# Shaping a minibinder for a Cyclobacterium hydrolase

The starting design was a 65-residue minibinder that laid a helix and a strand against a HAD-superfamily hydrolase (subfamily IA, variant 1) from Cyclobacterium. All structures and binding effects described here were computed, and none was measured.

Target sequence: MKTPIKLAVFDMAGTTINNNAVVPQLLLKAFLSNGFDQLNLDLVDEKTGYAIPEAIRQILSAHPTYYKALSEAMAEKIYETFKQEIEHHYKAKPDISQIEDAMEVFEALQQLGIKIGLNTNLDRATANLLLKGVGWENHPLIDITVCSDEVAKGRPYPDMILRMMASLGIGSPTEIIKIGDTMVDILEGQQSGCMMSIGITSPRYNYDKLMRANPTHIVSALYEIIPLVTSVFTKIPEENK

Starting binder sequence: MRLVEEIEMVLEADDSELERALRIVKYFERFYLKFYKRQGATSVEVEKRREGDLLYVTFRFYSDD

The binder's first helix rested its aromatic residues Y27, F28, F31, Y32 and F35 on a largely helical target surface that included A108, Y223, I226 and P227. Nearby, binder K34 and R38 formed salt bridges with an acidic patch made of target E100, D101 and E104. The binder's first strand ran alongside the target's C-terminal stretch, making backbone hydrogen bonds to T230, T234 and I236.

Each new design was compared with the baseline, meaning the best design up to that point.

## 1. F35N

Binder F35, in the helix, lay against target D101, E104 and Y223. With F35N, the binder was predicted to bind worse. Asparagine kept the Y223 contact and hydrogen-bonded to E104, while binder R38 also reached Y223. Position 35 no longer packed against D101, however, suggesting that the new hydrogen bond could not replace the ring's broad surface.

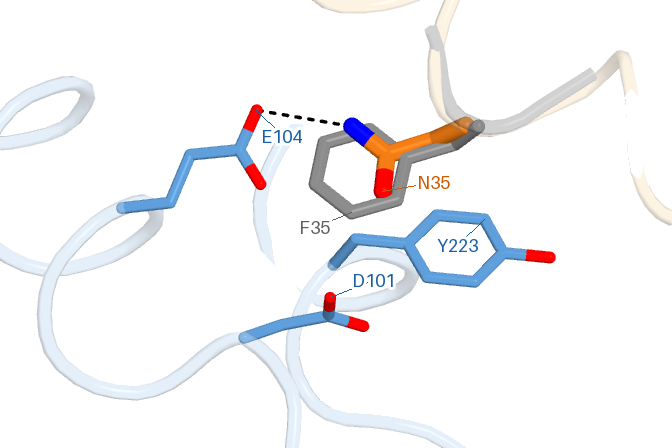
F35N beside target D101, E104 and Y223, with the old side chain gray, the new one orange and target residues blue. Here and below, any dashes link polar atoms that lie close in one sampled model; the description keeps to bonds found in a majority of the models.

## 2. A13L

Binder A13 sat in a loop, just grazing target I236. Following A13L, the modelled complex was about equally stable. Leucine also only brushed I236, so its extra hydrophobic bulk apparently found little to cover. Elsewhere, binder F35 lost its packing with target E104. The substitution was not kept.

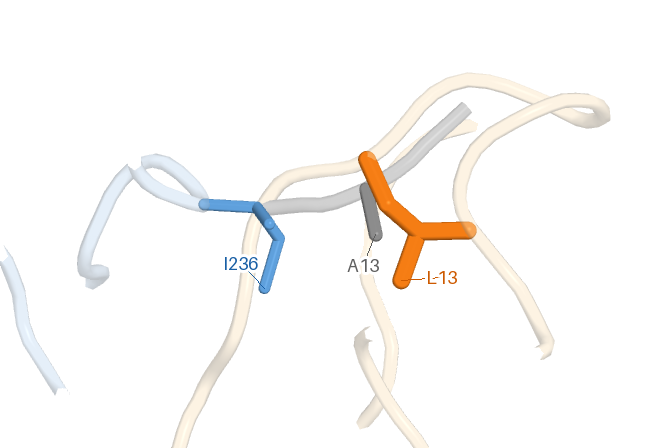
A13L shown with target I236.

## 3. E12N/R38P

Binder E12, in the strand, made backbone hydrogen bonds to target T234 and I236, while helix residue R38 paired with target E100 and D101. For the E12N/R38P variant, predicted binding deteriorated sharply.

The binder shifted, leaving N12 against target M1 and K2 and P38 without a lasting partner. Lost strand pairing, lost salt bridges and proline's tendency to disrupt helices could all have contributed, and the effects of the two substitutions could not be separated.

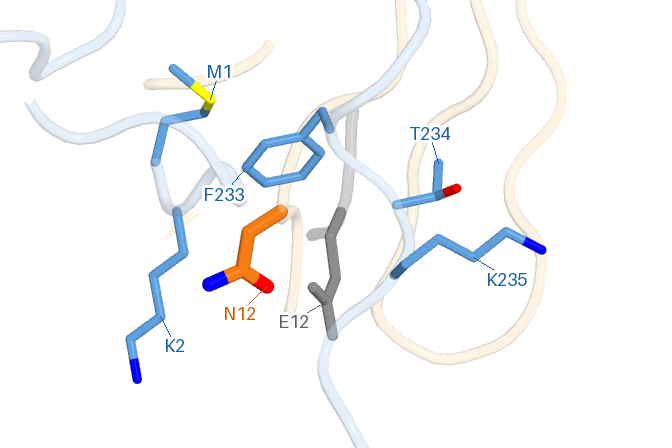
E12N with target M1, K2, F233, T234 and K235.

## 4. Y32D

Binder Y32 reached from the helix to target I226 and P227. Computed affinity after Y32D was greatly reduced. The variant could not be placed reliably on the target, so its contacts were unknown. A short, charged aspartate was probably a poor replacement for a ring covering nonpolar side chains.

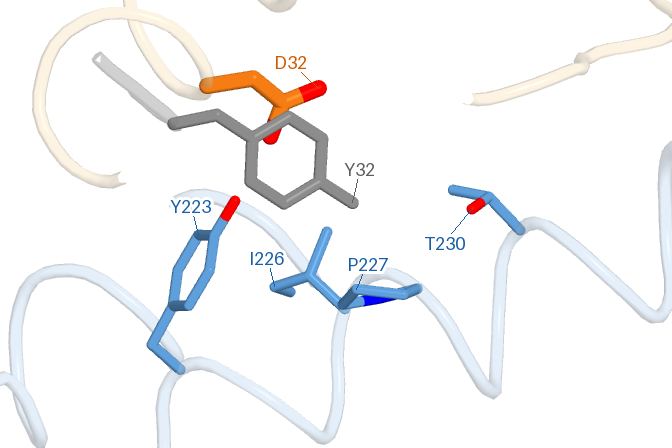
Y32D with target Y223, I226, P227 and T230.

## 5. A21P

Binder A21, another helix residue, touched target I236. According to the structural model, A21P decreased binding. Proline still touched I236, so the contacts did not explain the loss. It may have strained the helix, since proline lacks the backbone NH needed for helical hydrogen bonding.

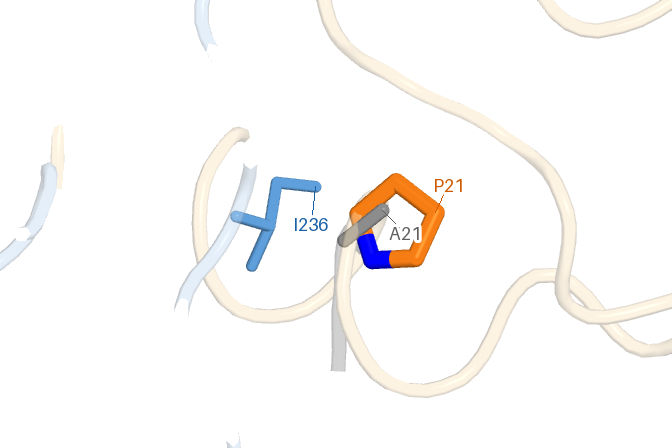
A21P next to target I236.

## 6. L11E

Binder L11 projected from the strand onto target T234 and I236. With glutamate in its place, the binder was expected to bind far worse. No dependable bound arrangement emerged. A likely reason was the cost of drawing a charged group out of water into a site suited to leucine.

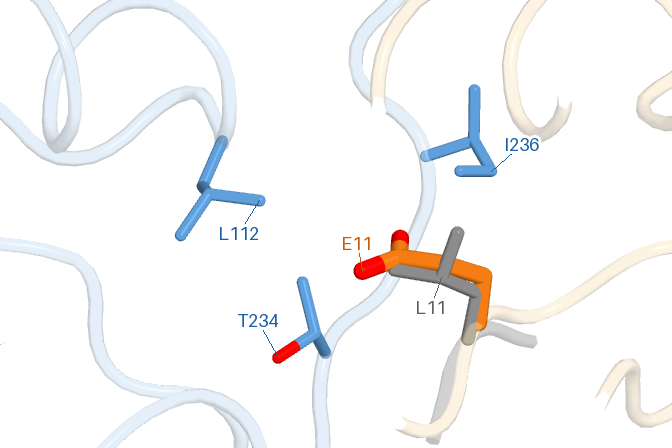
L11E laid onto the earlier design's pose, with target L112, T234 and I236.

## 7. F35H

The baseline still had binder F35 against target D101, E104 and Y223. Following F35H, the predicted stability of the complex was about the same, and phenylalanine stayed.

Histidine preserved the packing with D101 and Y223 and hydrogen-bonded to E104, while binder Y32 gained a hydrogen bond to target T230. Asparagine had also bonded to E104 yet fared worse, which suggested that a flat ring was the useful feature here.

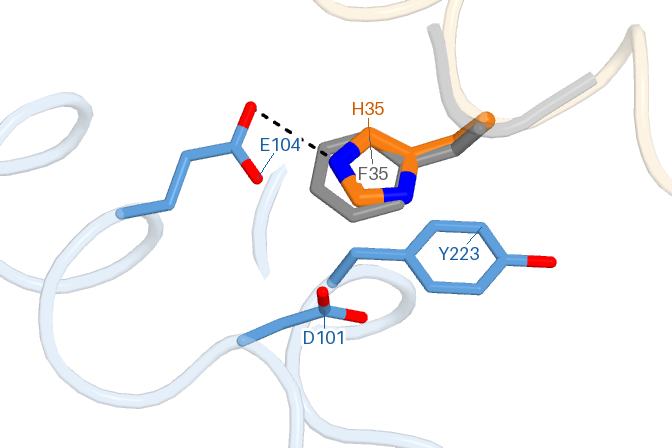
F35H among target D101, E104 and Y223.

## 8. Q39S

Binder Q39, in the helix, hydrogen-bonded to target Y223. For the Q39S variant, modelled binding persisted essentially unchanged, and the baseline stood. The shorter serine made no consistent target contact, while binder V10 and A13 gained packing with target F233 and I236, respectively. Perhaps the hydrogen bond was worth little, or those gains offset its loss.

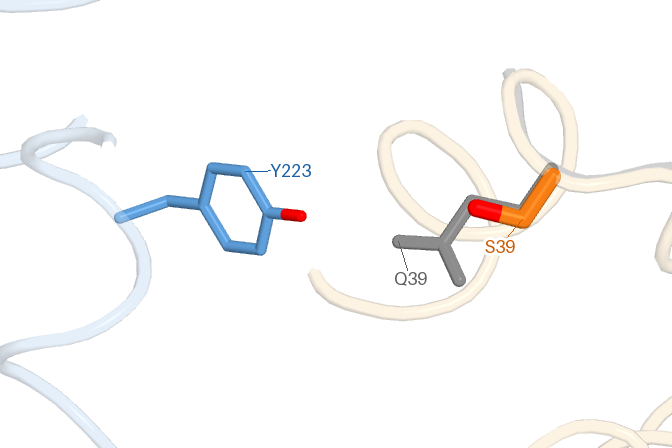
Q39S shown with target Y223.

## 9. V10L

Binder V10, in the strand, shared a backbone hydrogen bond with target T230. Predicted affinity after V10L was roughly unchanged, so leucine was not adopted.

L10 kept that bond, added another to the backbone of target T234 and leaned on F233. Binder A13 settled against target I236, but binder F31 lost contact with target Y223. Gains around the strand may have been balanced by a looser fit at the helix.

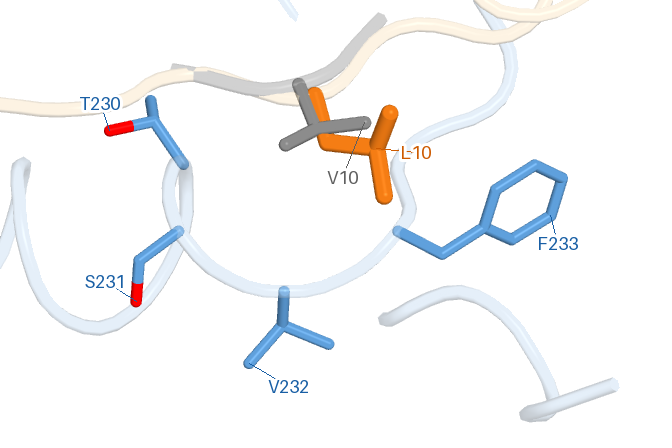
V10L alongside target T230, S231, V232 and F233.

## 10. E12K

Binder E12 paired through its backbone with target T234 and I236. In the structural model, E12K decreased binding. Lysine lay against target M1 and the pairing disappeared, along with binder L11's packing on T234 and I236 and binder R20's hydrogen bond to target P237.

Lysine has the same backbone groups as glutamate, so the effect was presumably indirect. Repulsion from nearby target K235 was one possibility.

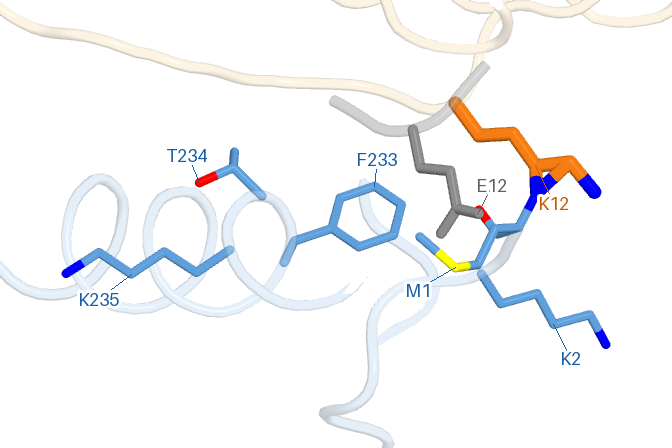
E12K with target M1, K2, F233, T234 and K235.

## 11. E8R/F61L

Binder E8, in the first strand, only skimmed target T230 and S231, and F61, in the binder's third strand, had no persistent target contact. With E8R/F61L, the binder was predicted to bind better, and this design became the baseline.

R8 made a backbone hydrogen bond to target T230, and binder R38 gained packing with target Y223. Meanwhile, binder V10 and R20 lost their hydrogen bonds to target T230 and P237, and binder K34 kept its salt bridge to target E104 but no longer packed against it. Arginine may have suited the target's overall negative charge, or leucine may have adjusted the binder's own packing. Neither was tested alone.

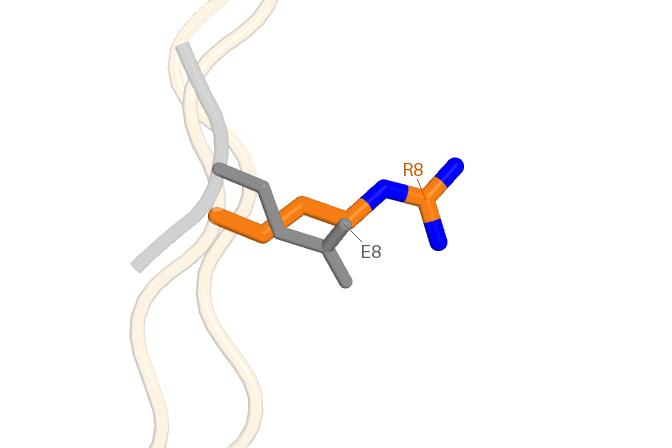
E8R, with no target residue near enough to be drawn.

## 12. F28S

Binder F28, in the helix, nestled among target A108, Q111, L112 and I226. Following F28S, the computed complex was far less stable. The binder shifted, and serine made only glancing contact with target T230. Binder F31 moved from target A108 to P227, while binder I7 and R8 lost their holds on P227 and T230. The small, polar serine probably left a mostly hydrophobic site unfilled.

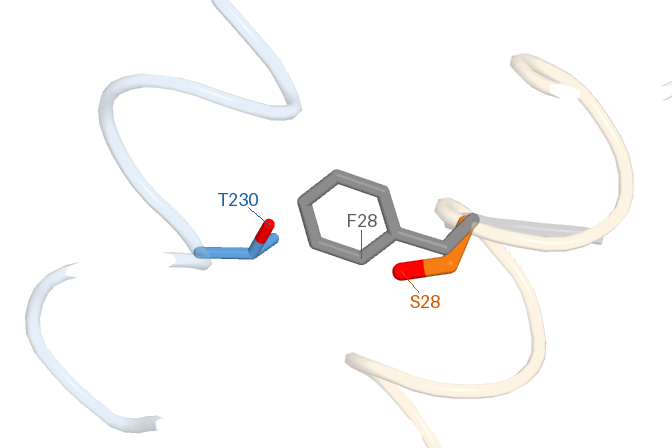
F28S with target T230, the old binder laid onto the new pose.

## 13. Y36E

In this baseline, binder helix residue Y36 rested on target Y223. For the Y36E variant, expected binding deteriorated severely. Glutamate scarcely reached Y223, and binder R38 and Q39 lost their contacts with it too. The binder's tyrosine may have helped organize this whole cluster, a role ill suited to a flexible, charged side chain.

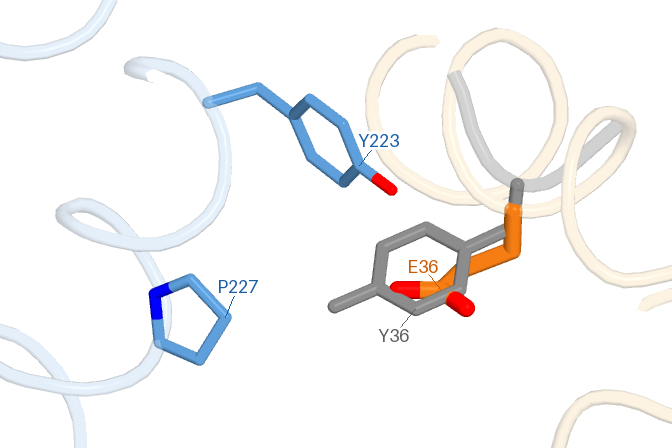
Y36E near target Y223 and P227.

## 14. Y36V

Binder Y36, still against target Y223, was next replaced by valine. Modelled affinity after Y36V was greatly reduced. Valine found no stable contact, binder Y32 came away from target I226 and P227, and binder F28 lost target Q111. Binder L11 and R20 picked up contacts with target M1.

With both a charged and a small hydrophobic replacement faring badly, the position seemed to need tyrosine's reach or its aromatic ring.

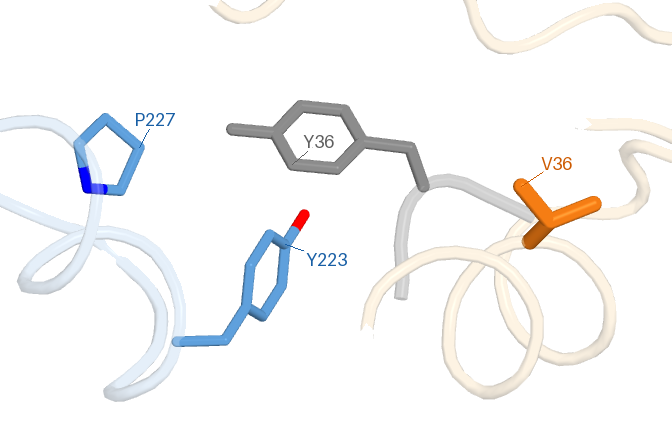
Y36V near target Y223 and P227.

## 15. R20V/F28N

In the baseline helix, binder R20 lightly touched target I236, while F28 sat against target A108, Q111, L112 and I226. According to the structural model, R20V/F28N decreased binding drastically.

The binder adopted a different pose, with V20 against target M1 and N28 hydrogen-bonded to target T230. Losing the ring was a plausible cause, given the F28S result, but R20V could also have contributed.

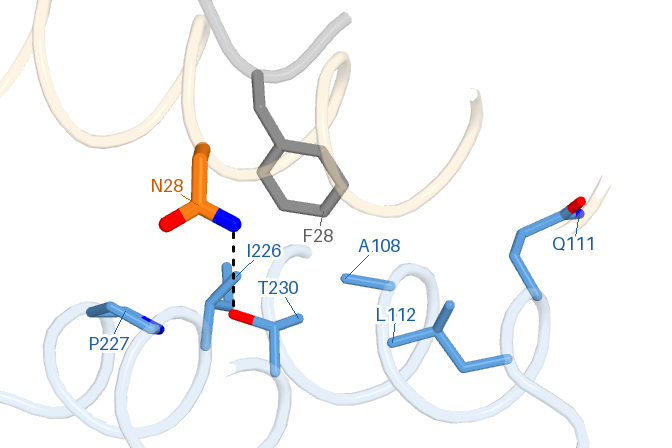
F28N with target A108, Q111, L112, I226, P227 and T230.

## 16. V10T

By now, binder V10 made its backbone hydrogen bond with target T234. With V10T, the binder was predicted to bind better, and the substitution joined E8R/F61L in the baseline.

T10 kept the same bond, while binder A13 gained packing with target I236 and binder R20 recovered its hydrogen bond to the backbone of target P237. The contacts at position 10 did not explain the gain. Threonine retains valine's strand-friendly branching and adds a hydroxyl, which may have suited a partly exposed site. Leucine, neutral on an earlier baseline, offered neither feature.

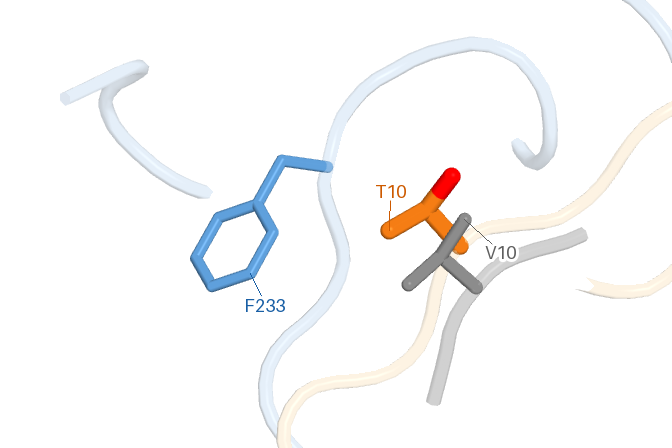
V10T beside target F233.

## 17. E12K

In the updated baseline, binder E12 lay against target F233 and K235 and paired with the backbone of T234 and I236. Following E12K, the complex was again predicted to be less stable. Lysine made no sustained target contact, binder T10 and L11 lost their contacts with T234, and binder A13 left I236. Similar losses on two baselines supported the idea that glutamate helped hold the target's tail in place, perhaps by attracting K235.

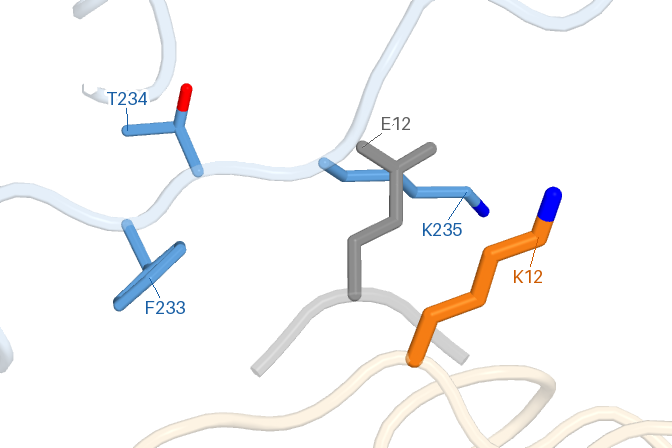
E12K with target F233, T234 and K235.

## 18. K34A

Binder K34, in the helix, formed a salt bridge with target E104. For the K34A variant, computed binding deteriorated steeply. The variant's position on the target was too uncertain to assign contacts. Alanine generally suits helices, so losing a positive charge beside the acidic patch seemed a likelier cause than a damaged fold.

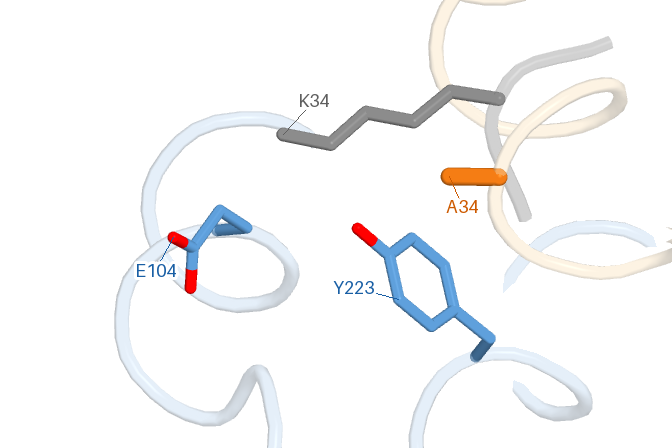
K34A with target E104 and Y223.

## What this target wants from a binder

The best design overall was E8R/V10T/F61L, which had a confidently modelled interface and was predicted to bind better than the starting design.

Final binder sequence: MRLVEEIRMTLEADDSELERALRIVKYFERFYLKFYKRQGATSVEVEKRREGDLLYVTFRLYSDD

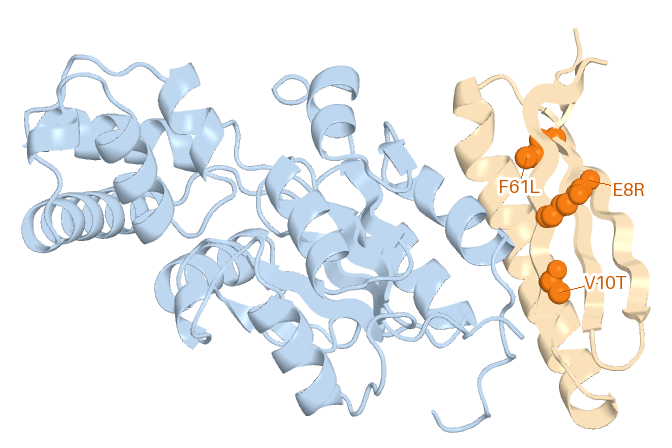
The final complex, with the target pale blue, the binder pale orange and the side chains changed by E8R/V10T/F61L as orange spheres.

Along the binder's helix, the predictions favored large aromatic side chains: F28 against target A108, L112 and I226, Y32 over target I226 and P227, and Y36 on target Y223. Binder position 35 accepted histidine as well as phenylalanine, so a ring appeared sufficient there. Beside the target's acidic patch, they favored keeping the positive charge of binder K34. Binder R38 probably helped too, although it was never changed alone.

Along the binder's strand, the predictions favored backbone pairing with the target's tail, supported by threonine at position 10, hydrophobic leucine at 11 and glutamate at 12. Binder R8 and L61 were supported only as a pair.

The changes to avoid, by these predictions, were small or charged replacements for the helix's contacting rings, proline within the helix, removal of the charge at 34, a negative charge at 11 and a positive one at 12.